# Substitutions in a minibinder against a diatom 10 kDa chaperonin

A lone tryptophan, set among leucines and valines on an N-terminal helix, marks the binding site on this 10 kDa chaperonin from Bacillariophyta (diatoms). The site runs along that helix and onto neighboring loops and strands. All structures and binding outcomes here are computed, and no affinity measurement supports them.

Target sequence: MLHLLLVLWVSEITTELKKALSRALAPLADRILIRRAAKEVQTAGGIYLPSDQTKNANQGTVVAVGPGIRDVSGVLHPPTLAEGDSVLLPEYGGTKVKIDDDELYLFREDDILGKFE

Starting binder, 79 residues: SEAAMQAMMAKMPVDDPDVRRGMKRGARALRRLIRRNAKNLHTKAENRRFIRKVKRAAHREMPGAPPEMDDWLDSFVND

Predicted complex (target, then binder):
């Protein structure tokens, strides 16, 4: 027989953990989840920028990587990038993903310009 | 997992007053820890590091908890 206090404790912790852990995004195929560096540097002197242009930081950190792409023989080719890598990004592009207050970007690995070593 | 949860619940020493107090006070402490860290959990590696924090905090609040509690908490990230 289960004690009521234990059942309530397990239920509450399970609910809180599932809610917190369910926010992880798993990129598919050759996609890489990136956190761009802060945009504030790009706008500090930006009063004279054309109104239709917004510059994003050209650097970021890899947050998650996809499993890779299978070739026609079925062989899986994982990405070369790994979580924590610093990367050089194109000025535009990527799919914006908003998770809570965090703004992240999905890129195809081929669209990422380089990795800082 | 369901099996890891049930194994932990079968072994929890619920008659120990330190464990009972830990479940009441520990629920608030663990909920606070989880909510504080939730916004930074975007990868499996971050999730695993976080579960290690949760395990340490749970054992701090309930020193008599069985090792099956660790297995249960790991099951949230080791599938």
């Amino acid at each position: 027989m289960l004690h009521l206090l234990l059942v309530l404790w397990v239920s509450e912790i399970t609910t809180e953990l599932k809610k917190a852990l369910s926010r992880a995004l798993a990129p598919l195929a050759d996609r890489i989840l990136i956190r761009r560096a802060a945009k504030e540097v790009q706008t500090a002197g930006g009063i004279y920028l054309p109104s239709d242009q917004t510059k994003n930081a050209n650097q970021g950190t890899v947050v998650a990587v996809g499993p890779g792409i299978r070739d026609v023989s079925g062989v899986l080719h994982p990405p070369t990038l790994a979580e924590g890598d610093s990367v050089l990004l194109p000025e535009y592009g990527g799919t914006k993903v908003k998770i809570d207050d965090d703004e992240l970007y999905l890129f195809r690995e081929d669209d990422i310009l380089g990795k800082f070593e | 997992s369901e099996a890891a949860m049930q194994a932990m619940m079968a072994k929890m020493p619920v008659d120990d007053p330190d464990v009972r107090r830990g479940m009441k006070r520990g629920a608030r402490a663990l909920r606070r820890l989880i909510r504080r860290n939730a916004k930074n959990l975007h990868t499996k590696a971050e999730n695993r590091r976080f579960i290690r924090k949760v395990k340490r905090a749970a054992h701090r609040e309930m020193p008599g908890a069985p090792p099956e509690m660790d297995d249960w908490l790991d099951s949230f990230v080791n599938d």

The starting binder has four helices. Its nonpolar side chains cover the target helix from Leu5 through Trp9 to Leu21, its arginines pair with target Glu12 and Glu16, and the loop after its second helix reaches the target's strands. Each candidate is built on and compared with the parent, the best design up to that point.

## 1. Position 43

With serine in place of the binder's Thr43, computed binding goes up sharply. In this loop, threonine rests against target Val63 and Ala64. Serine keeps the Val63 contact and adds a hydrogen bond to that residue's backbone. Both side chains carry a hydroxyl, so shedding the methyl group probably lets it reach a better position. This candidate becomes the parent.

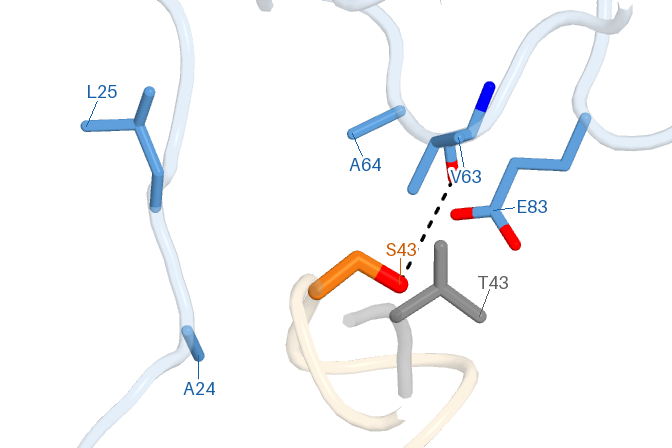
Serine (orange) in place of binder Thr43 (gray), with target Ala24, Leu25, Val63, Ala64 and Glu83 (blue). These views use one predicted model apiece and draw its polar contacts as dashes; a bond that most other predictions lack is treated as absent in the text.

## 2. Position 27

Asparagine in place of Ala27, in the binder's second helix, leaves predicted binding about level. Alanine only grazes target Trp9, Glu12 and Ile13, whereas asparagine lies against Trp9 and Glu12. Binder Phe50 also meets target Leu17. The cost of partly burying a polar amide may offset the added contact. The parent stays.

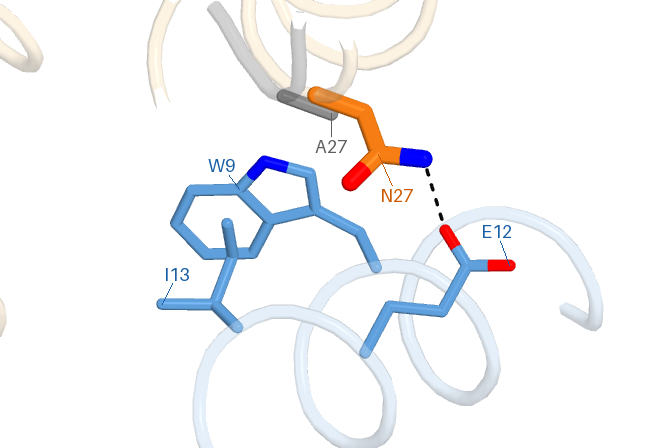
Asparagine in place of binder Ala27, with target Trp9, Glu12 and Ile13.

## 3. Position 62

The calculation is essentially indifferent to phenylalanine in place of the binder's Met62. Either side chain reaches from this loop to target Trp9. An aromatic ring seems to cover the indole no better than flexible methionine does, and methionine is retained.

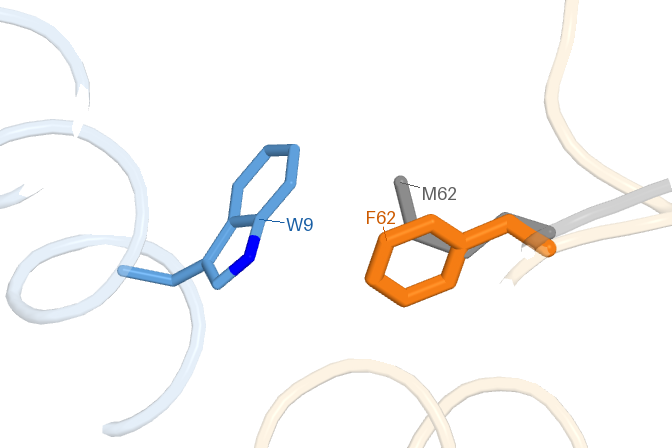
Phenylalanine in place of binder Met62, with target Trp9.

## 4. Positions 30 and 41

Phenylalanine in place of Leu30, together with tryptophan in place of Leu41, comes out far behind in the prediction. In the parent, binder Leu30 in the second helix touches target Ile13, and Leu41 in the following loop covers target Ala20. The candidate has no reliably modelled complex. Larger rings may crowd these seats, though either substitution could be responsible. Both leucines stay.

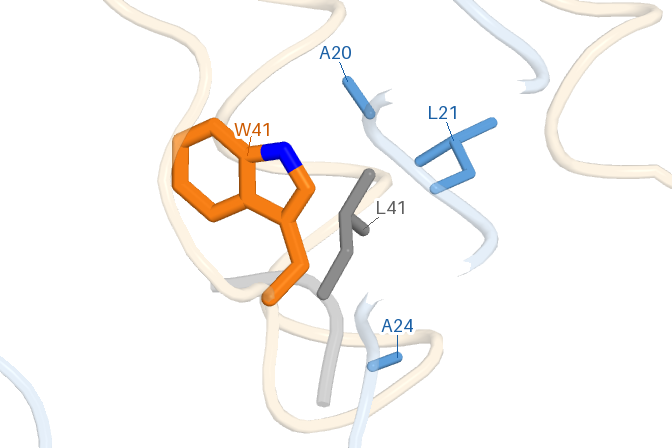
Tryptophan in place of binder Leu41, with target Ala20, Leu21 and Ala24.

## 5. Position 49

Histidine in place of Arg49, in the binder's third helix, is expected to reduce affinity. Arginine only brushes target Glu83, and histidine finds no lasting partner. Binder His42 and Asn47 lose their hydrogen bonds to the backbone of target Leu25 and Leu21, respectively, while binder Phe50 replaces Ile51 against target Leu17. Arginine may help position this region through longer-range attraction to the glutamate, and it is kept.

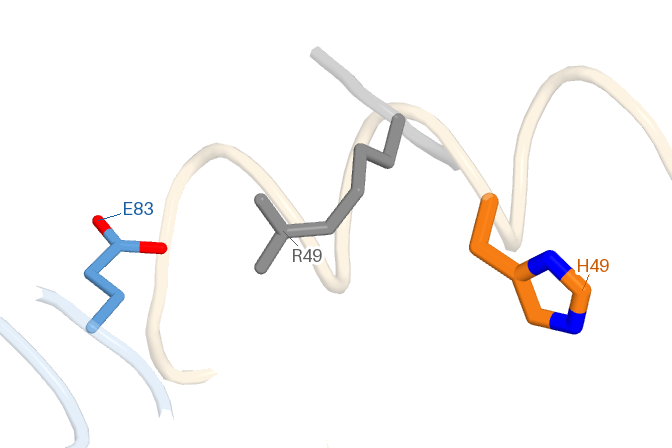
Histidine in place of binder Arg49, with target Glu83.

## 6. Positions 43 and 72

Isoleucine in place of both Ser43 and Trp72 is strongly disfavored by the calculation. The parent's serine hydrogen-bonds to the backbone of target Val63, while its tryptophan, in the fourth helix, spans target Trp9, Val10 and Ile13. No dependable binding arrangement emerges for the candidate. Isoleucine lacks the hydroxyl of one and the broad ring of the other, so either loss could matter. The parent is unchanged.

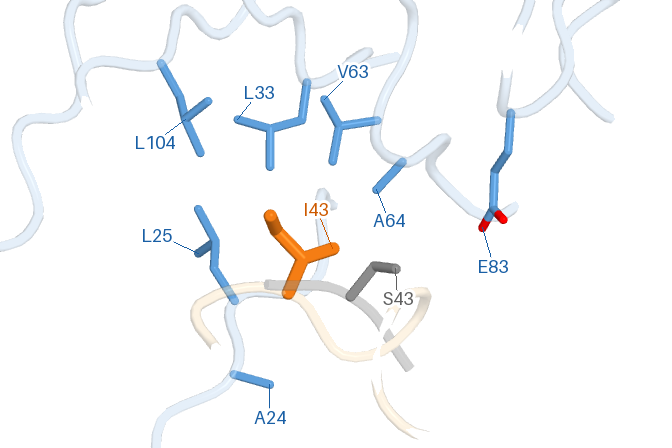
Isoleucine in place of binder Ser43, with target Ala24, Leu25, Leu33, Val63, Ala64, Glu83 and Leu104.

## 7. Positions 20 and 39

Computed binding goes down with serine in place of Arg20 and isoleucine in place of Lys39. The binder's arginine, in the second helix, lies along target Leu5, which serine scarcely reaches. In the loop, lysine skims target Asp102, and isoleucine skims Asp100 instead. Binder Asn47 loses its hydrogen bond to target Leu21, although new packing appears elsewhere. Less cover for Leu5 and less positive charge near the aspartates are both plausible causes. Neither substitution is kept.

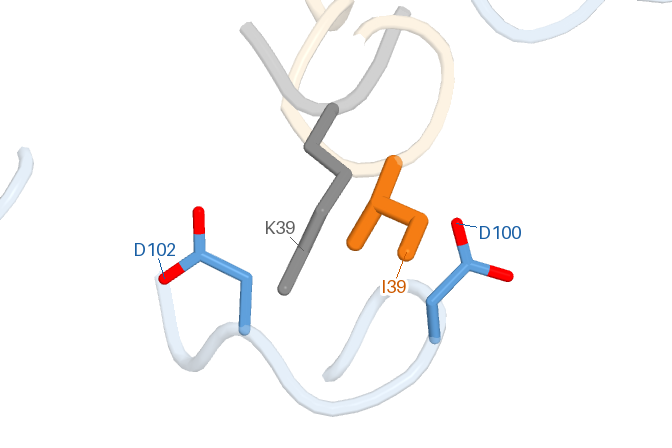
Isoleucine in place of binder Lys39, with target Asp100 and Asp102.

## 8. Positions 39 and 42

A candidate with tyrosine in place of Lys39 and glutamate in place of His42 falls far behind in the prediction. The parent's His42 nestles against target Ile99, Asp102 and Leu104, hydrogen-bonds to Asp102, and pairs backbone to backbone with Leu25. Glutamate merely grazes target Ala24 and Ala26, while tyrosine leaves the lysine's spot near Asp102 for the fringe of Ala20 and Arg23. The binder shifts, and its Leu41 and Ser43 lose their packing. Repulsion from Asp102 is a reasonable inference, but the glutamate's effect is not isolated. The parent stands.

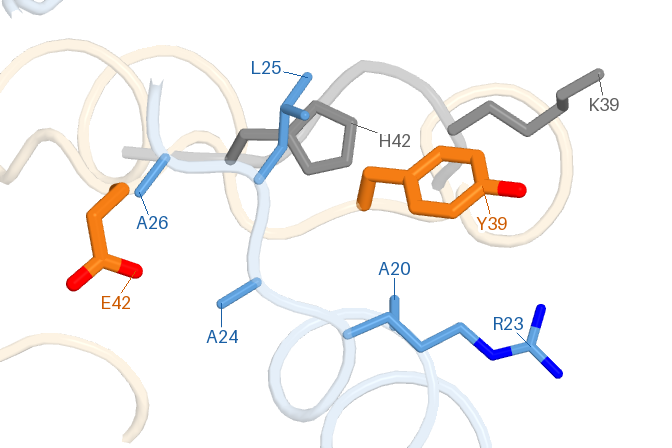
Tyrosine in place of binder Lys39 and glutamate in place of His42, with the parent laid onto the new pose, beside target Ala20, Arg23, Ala24, Leu25 and Ala26.

## 9. Positions 14 and 39

Alanine in place of Val14, combined with leucine in place of Lys39, is expected to reduce affinity. Valine, in the binder's first loop, contacts target Leu6, whereas alanine only approaches Leu2. Leucine makes glancing contact with target Arg23, Arg35 and Asp102, a polar setting that should suit lysine better. Every replacement of Lys39 so far accompanies lower predicted binding, but always with a second substitution. Both are discarded.

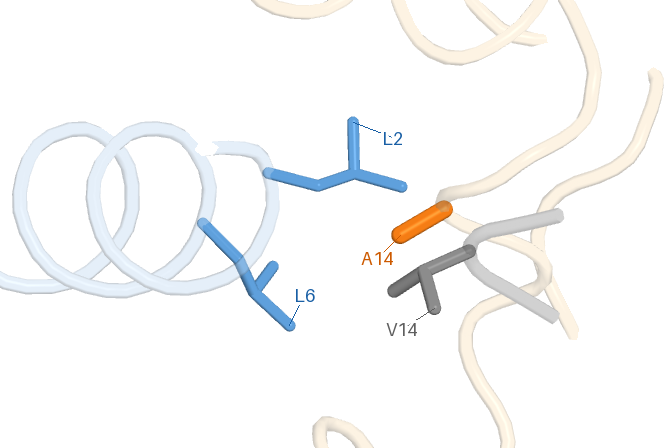
Alanine in place of binder Val14, with target Leu2 and Leu6.

## 10. Position 50

Methionine in place of Phe50, in the binder's third helix, is disfavored by the calculation. Phenylalanine sits loosely by target Leu17 and Leu21, and methionine actually packs more closely on Leu21. However, binder His42 and Asn47 lose their hydrogen bonds to target Leu25 and Leu21, and binder Phe76 leaves target Lys18. The rigid ring may brace the surrounding interface, and it remains.

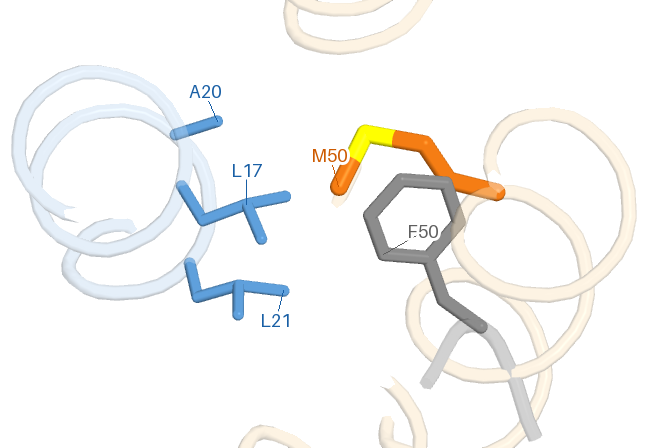
Methionine in place of binder Phe50, with target Leu17, Ala20 and Leu21.

## 11. Positions 12 and 38

With isoleucine in place of Met12 and valine in place of Ala38, the candidate comes out far ahead in the prediction. Both are binder loop positions. Isoleucine keeps methionine's contact with target Leu6, while valine leans on target Arg23 where alanine touched Ala20.

The interface also adjusts. Binder Ile34 moves from target Leu17 to Ala20, Leu30 takes up Leu17, and Lys39 gains a backbone-mediated hydrogen bond to target Arg35. The binder's own Arg35 loses its salt bridge to target Glu16, and its Met23 leaves target Leu5. Branched side chains may steady the loops and improve the fit, though neither substitution can be credited alone. This candidate becomes the parent.

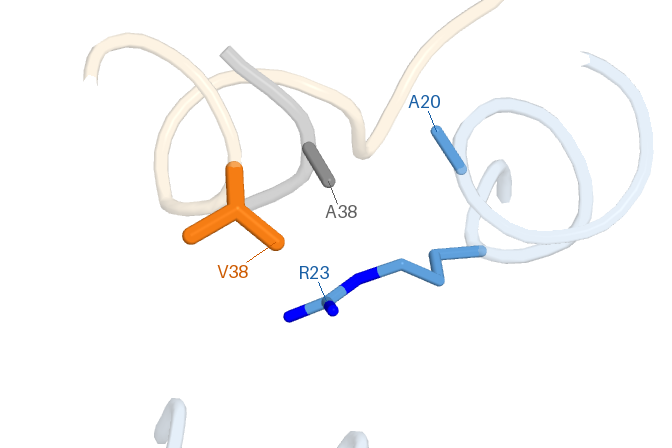
Valine in place of binder Ala38, with target Ala20 and Arg23.

## 12. Positions 27 and 45

Computed binding goes down steeply with asparagine in place of Ala27 and methionine in place of Ala45. The parent's Ala27 lightly touches target Trp9, Glu12 and Ile13, and its Ala45, in the third helix, lies near target Glu83. The candidate cannot be placed on the target with confidence. Asparagine alone is neutral in candidate 2, which casts suspicion on the methionine, although the parent has since changed. Both alanines stay.

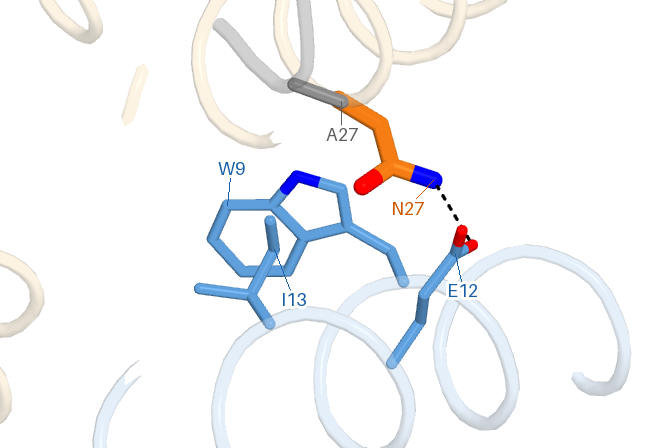
Asparagine in place of binder Ala27, with target Trp9, Glu12 and Ile13.

## 13. Position 46

Serine in place of Glu46, in the binder's third helix, is expected to reduce affinity greatly. Glutamate forms a salt bridge with target Arg35, whereas the short, neutral serine only grazes target Glu83. Binder Lys39 also loses the salt bridge it makes to target Asp102 in this parent, and Ser43 loses its hydrogen bond to target Val63. The glutamate appears to secure a wider polar network and is retained.

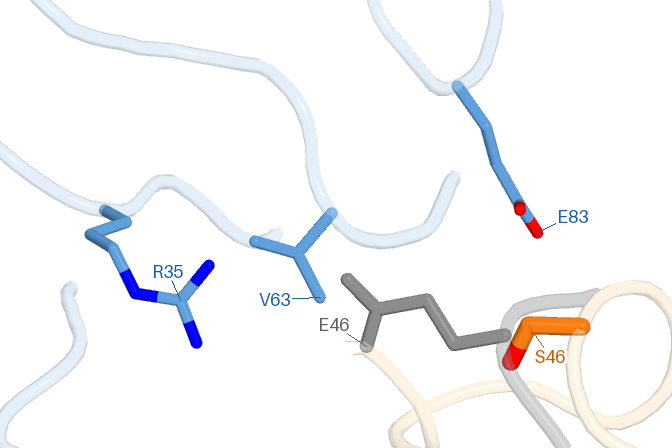
Serine in place of binder Glu46, with target Arg35, Val63 and Glu83.

## 14. Positions 45 and 62

The calculation strongly disfavors tryptophan in place of Ala45 with phenylalanine in place of Met62. In the parent these residues lie by target Glu83 and against target Trp9, respectively, but the candidate yields no trustworthy complex. Since phenylalanine alone is neutral on an earlier parent, bulk at position 45 is the likelier cause. Neither substitution is carried forward.

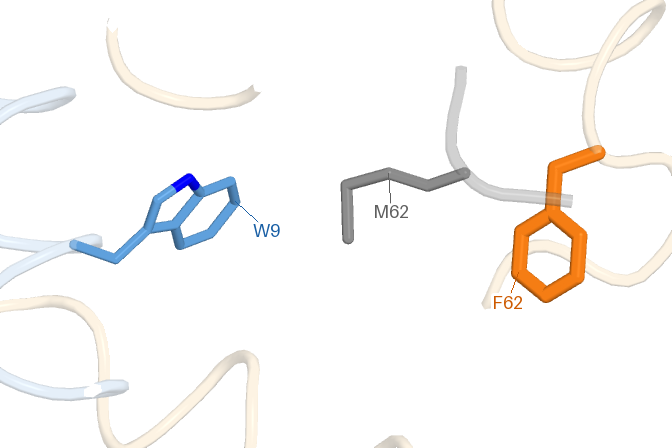
Phenylalanine in place of binder Met62, with the candidate laid onto the parent's pose, beside target Trp9.

## 15. Positions 41 and 45

Glutamine in place of Leu41, with arginine in place of Ala45, lands far behind in the prediction. The leucine's packing on target Ala20 gives way to a backbone-mediated hydrogen bond with target Ser22. Arginine presses closer to target Glu83 than alanine does, without forming a salt bridge. Several helix contacts revert to their arrangement before candidate 11, and binder Lys39 loses its salt bridge to target Asp102. Lost nonpolar packing or crowding at position 45 could be responsible. The parent is kept.

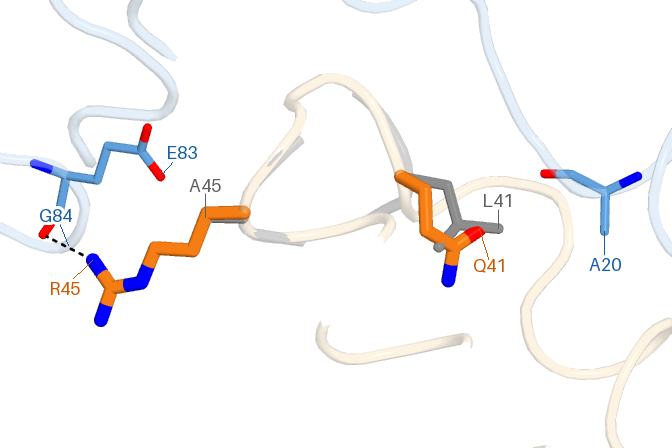
Glutamine in place of binder Leu41 and arginine in place of Ala45, with target Ala20, Glu83 and Gly84.

## 16. Position 31

Glutamine in place of Arg31, in the binder's second helix, makes little difference to computed binding. Arginine forms a salt bridge with target Glu12 and lies against Glu16, while glutamine only brushes Glu16. This ion pair may gain little over hydration of the separate charges. Arginine remains.

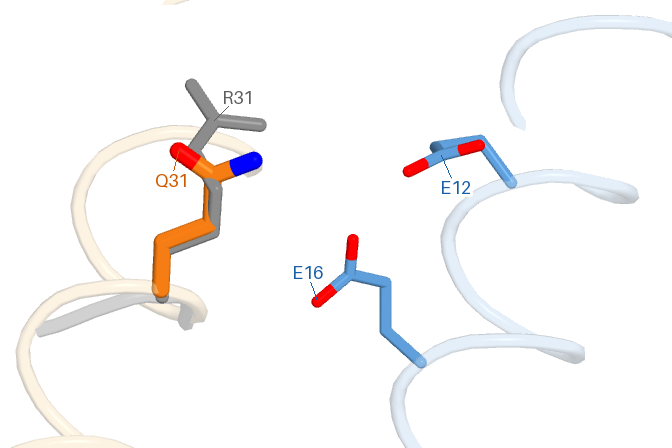
Glutamine in place of binder Arg31, with target Glu12 and Glu16.

## 17. Position 20

Lysine in place of the binder's Arg20 comes out about even in the prediction. Both side chains lie along target Leu5, probably through their hydrocarbon stems. Binder Met69 gains contact with target Trp9, while Lys39 packs less closely on target Asp102. The parent is unchanged.

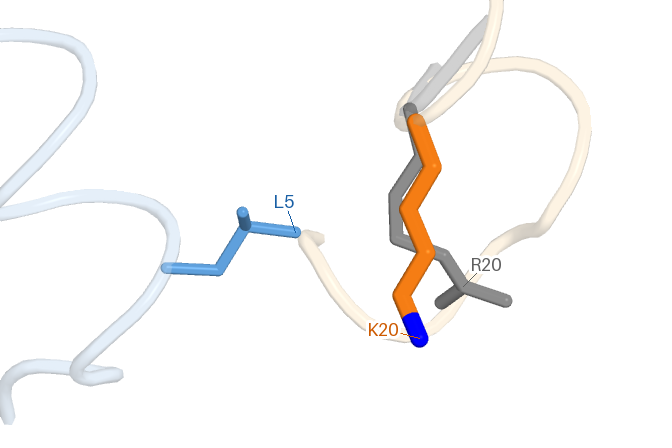
Lysine in place of binder Arg20, with target Leu5.

## The final design and what the target favors

Candidate 11 is the best overall, with serine in place of Thr43, isoleucine in place of Met12 and valine in place of Ala38. Its interface is modelled with confidence, and its predicted binding is far above that of the starting design.

Final sequence: SEAAMQAMMAKIPVDDPDVRRGMKRGARALRRLIRRNVKNLHSKAENRRFIRKVKRAAHREMPGAPPEMDDWLDSFVND

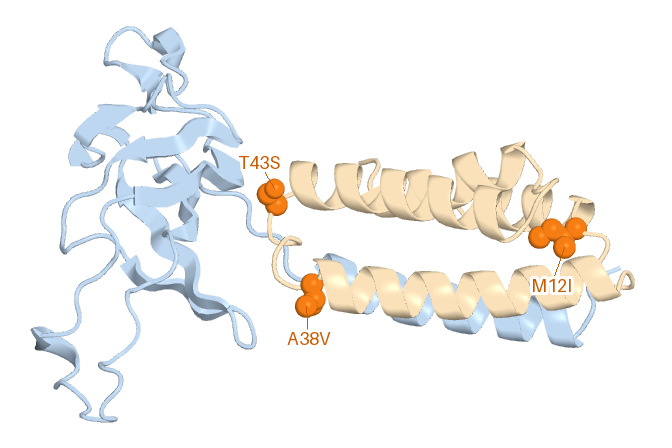
The final complex, with the target pale blue, the binder pale orange and the side chains that differ from the start as orange spheres.

Along the target helix, the predictions favor continuous nonpolar cover. Binder Met5, Met9, Ile12, Met23, Leu30, Ile34, Leu41, Trp72 and Phe76 supply much of it, with Val38 against target Arg23. Phenylalanine is preferred to methionine at binder position 50. Positions 12 and 38 are favored as a branched pair, though their separate contributions are unknown.

At the target's strands, the predictions favor precisely placed polar groups. The clearest evidence supports a small hydroxyl at binder position 43 for the backbone of target Val63, and a carboxylate at position 46 for target Arg35. Binder arginine at 49 also beats histidine. Paired substitutions suggest keeping binder Lys39 and His42 beside target Asp102. Individually, binder positions 20, 27, 31 and 62 tolerate lysine, asparagine, glutamine and phenylalanine, respectively, without predicted gain.

The calculation most clearly disfavors removing the charge and reach of binder Glu46. It also disfavors combinations that enlarge Ala45, put an acid at 42, replace Leu41, or trim the nonpolar cover over target Leu5, Leu6 and Trp9. Added contact alone is a poor guide, particularly when nearby backbone hydrogen bonds are lost.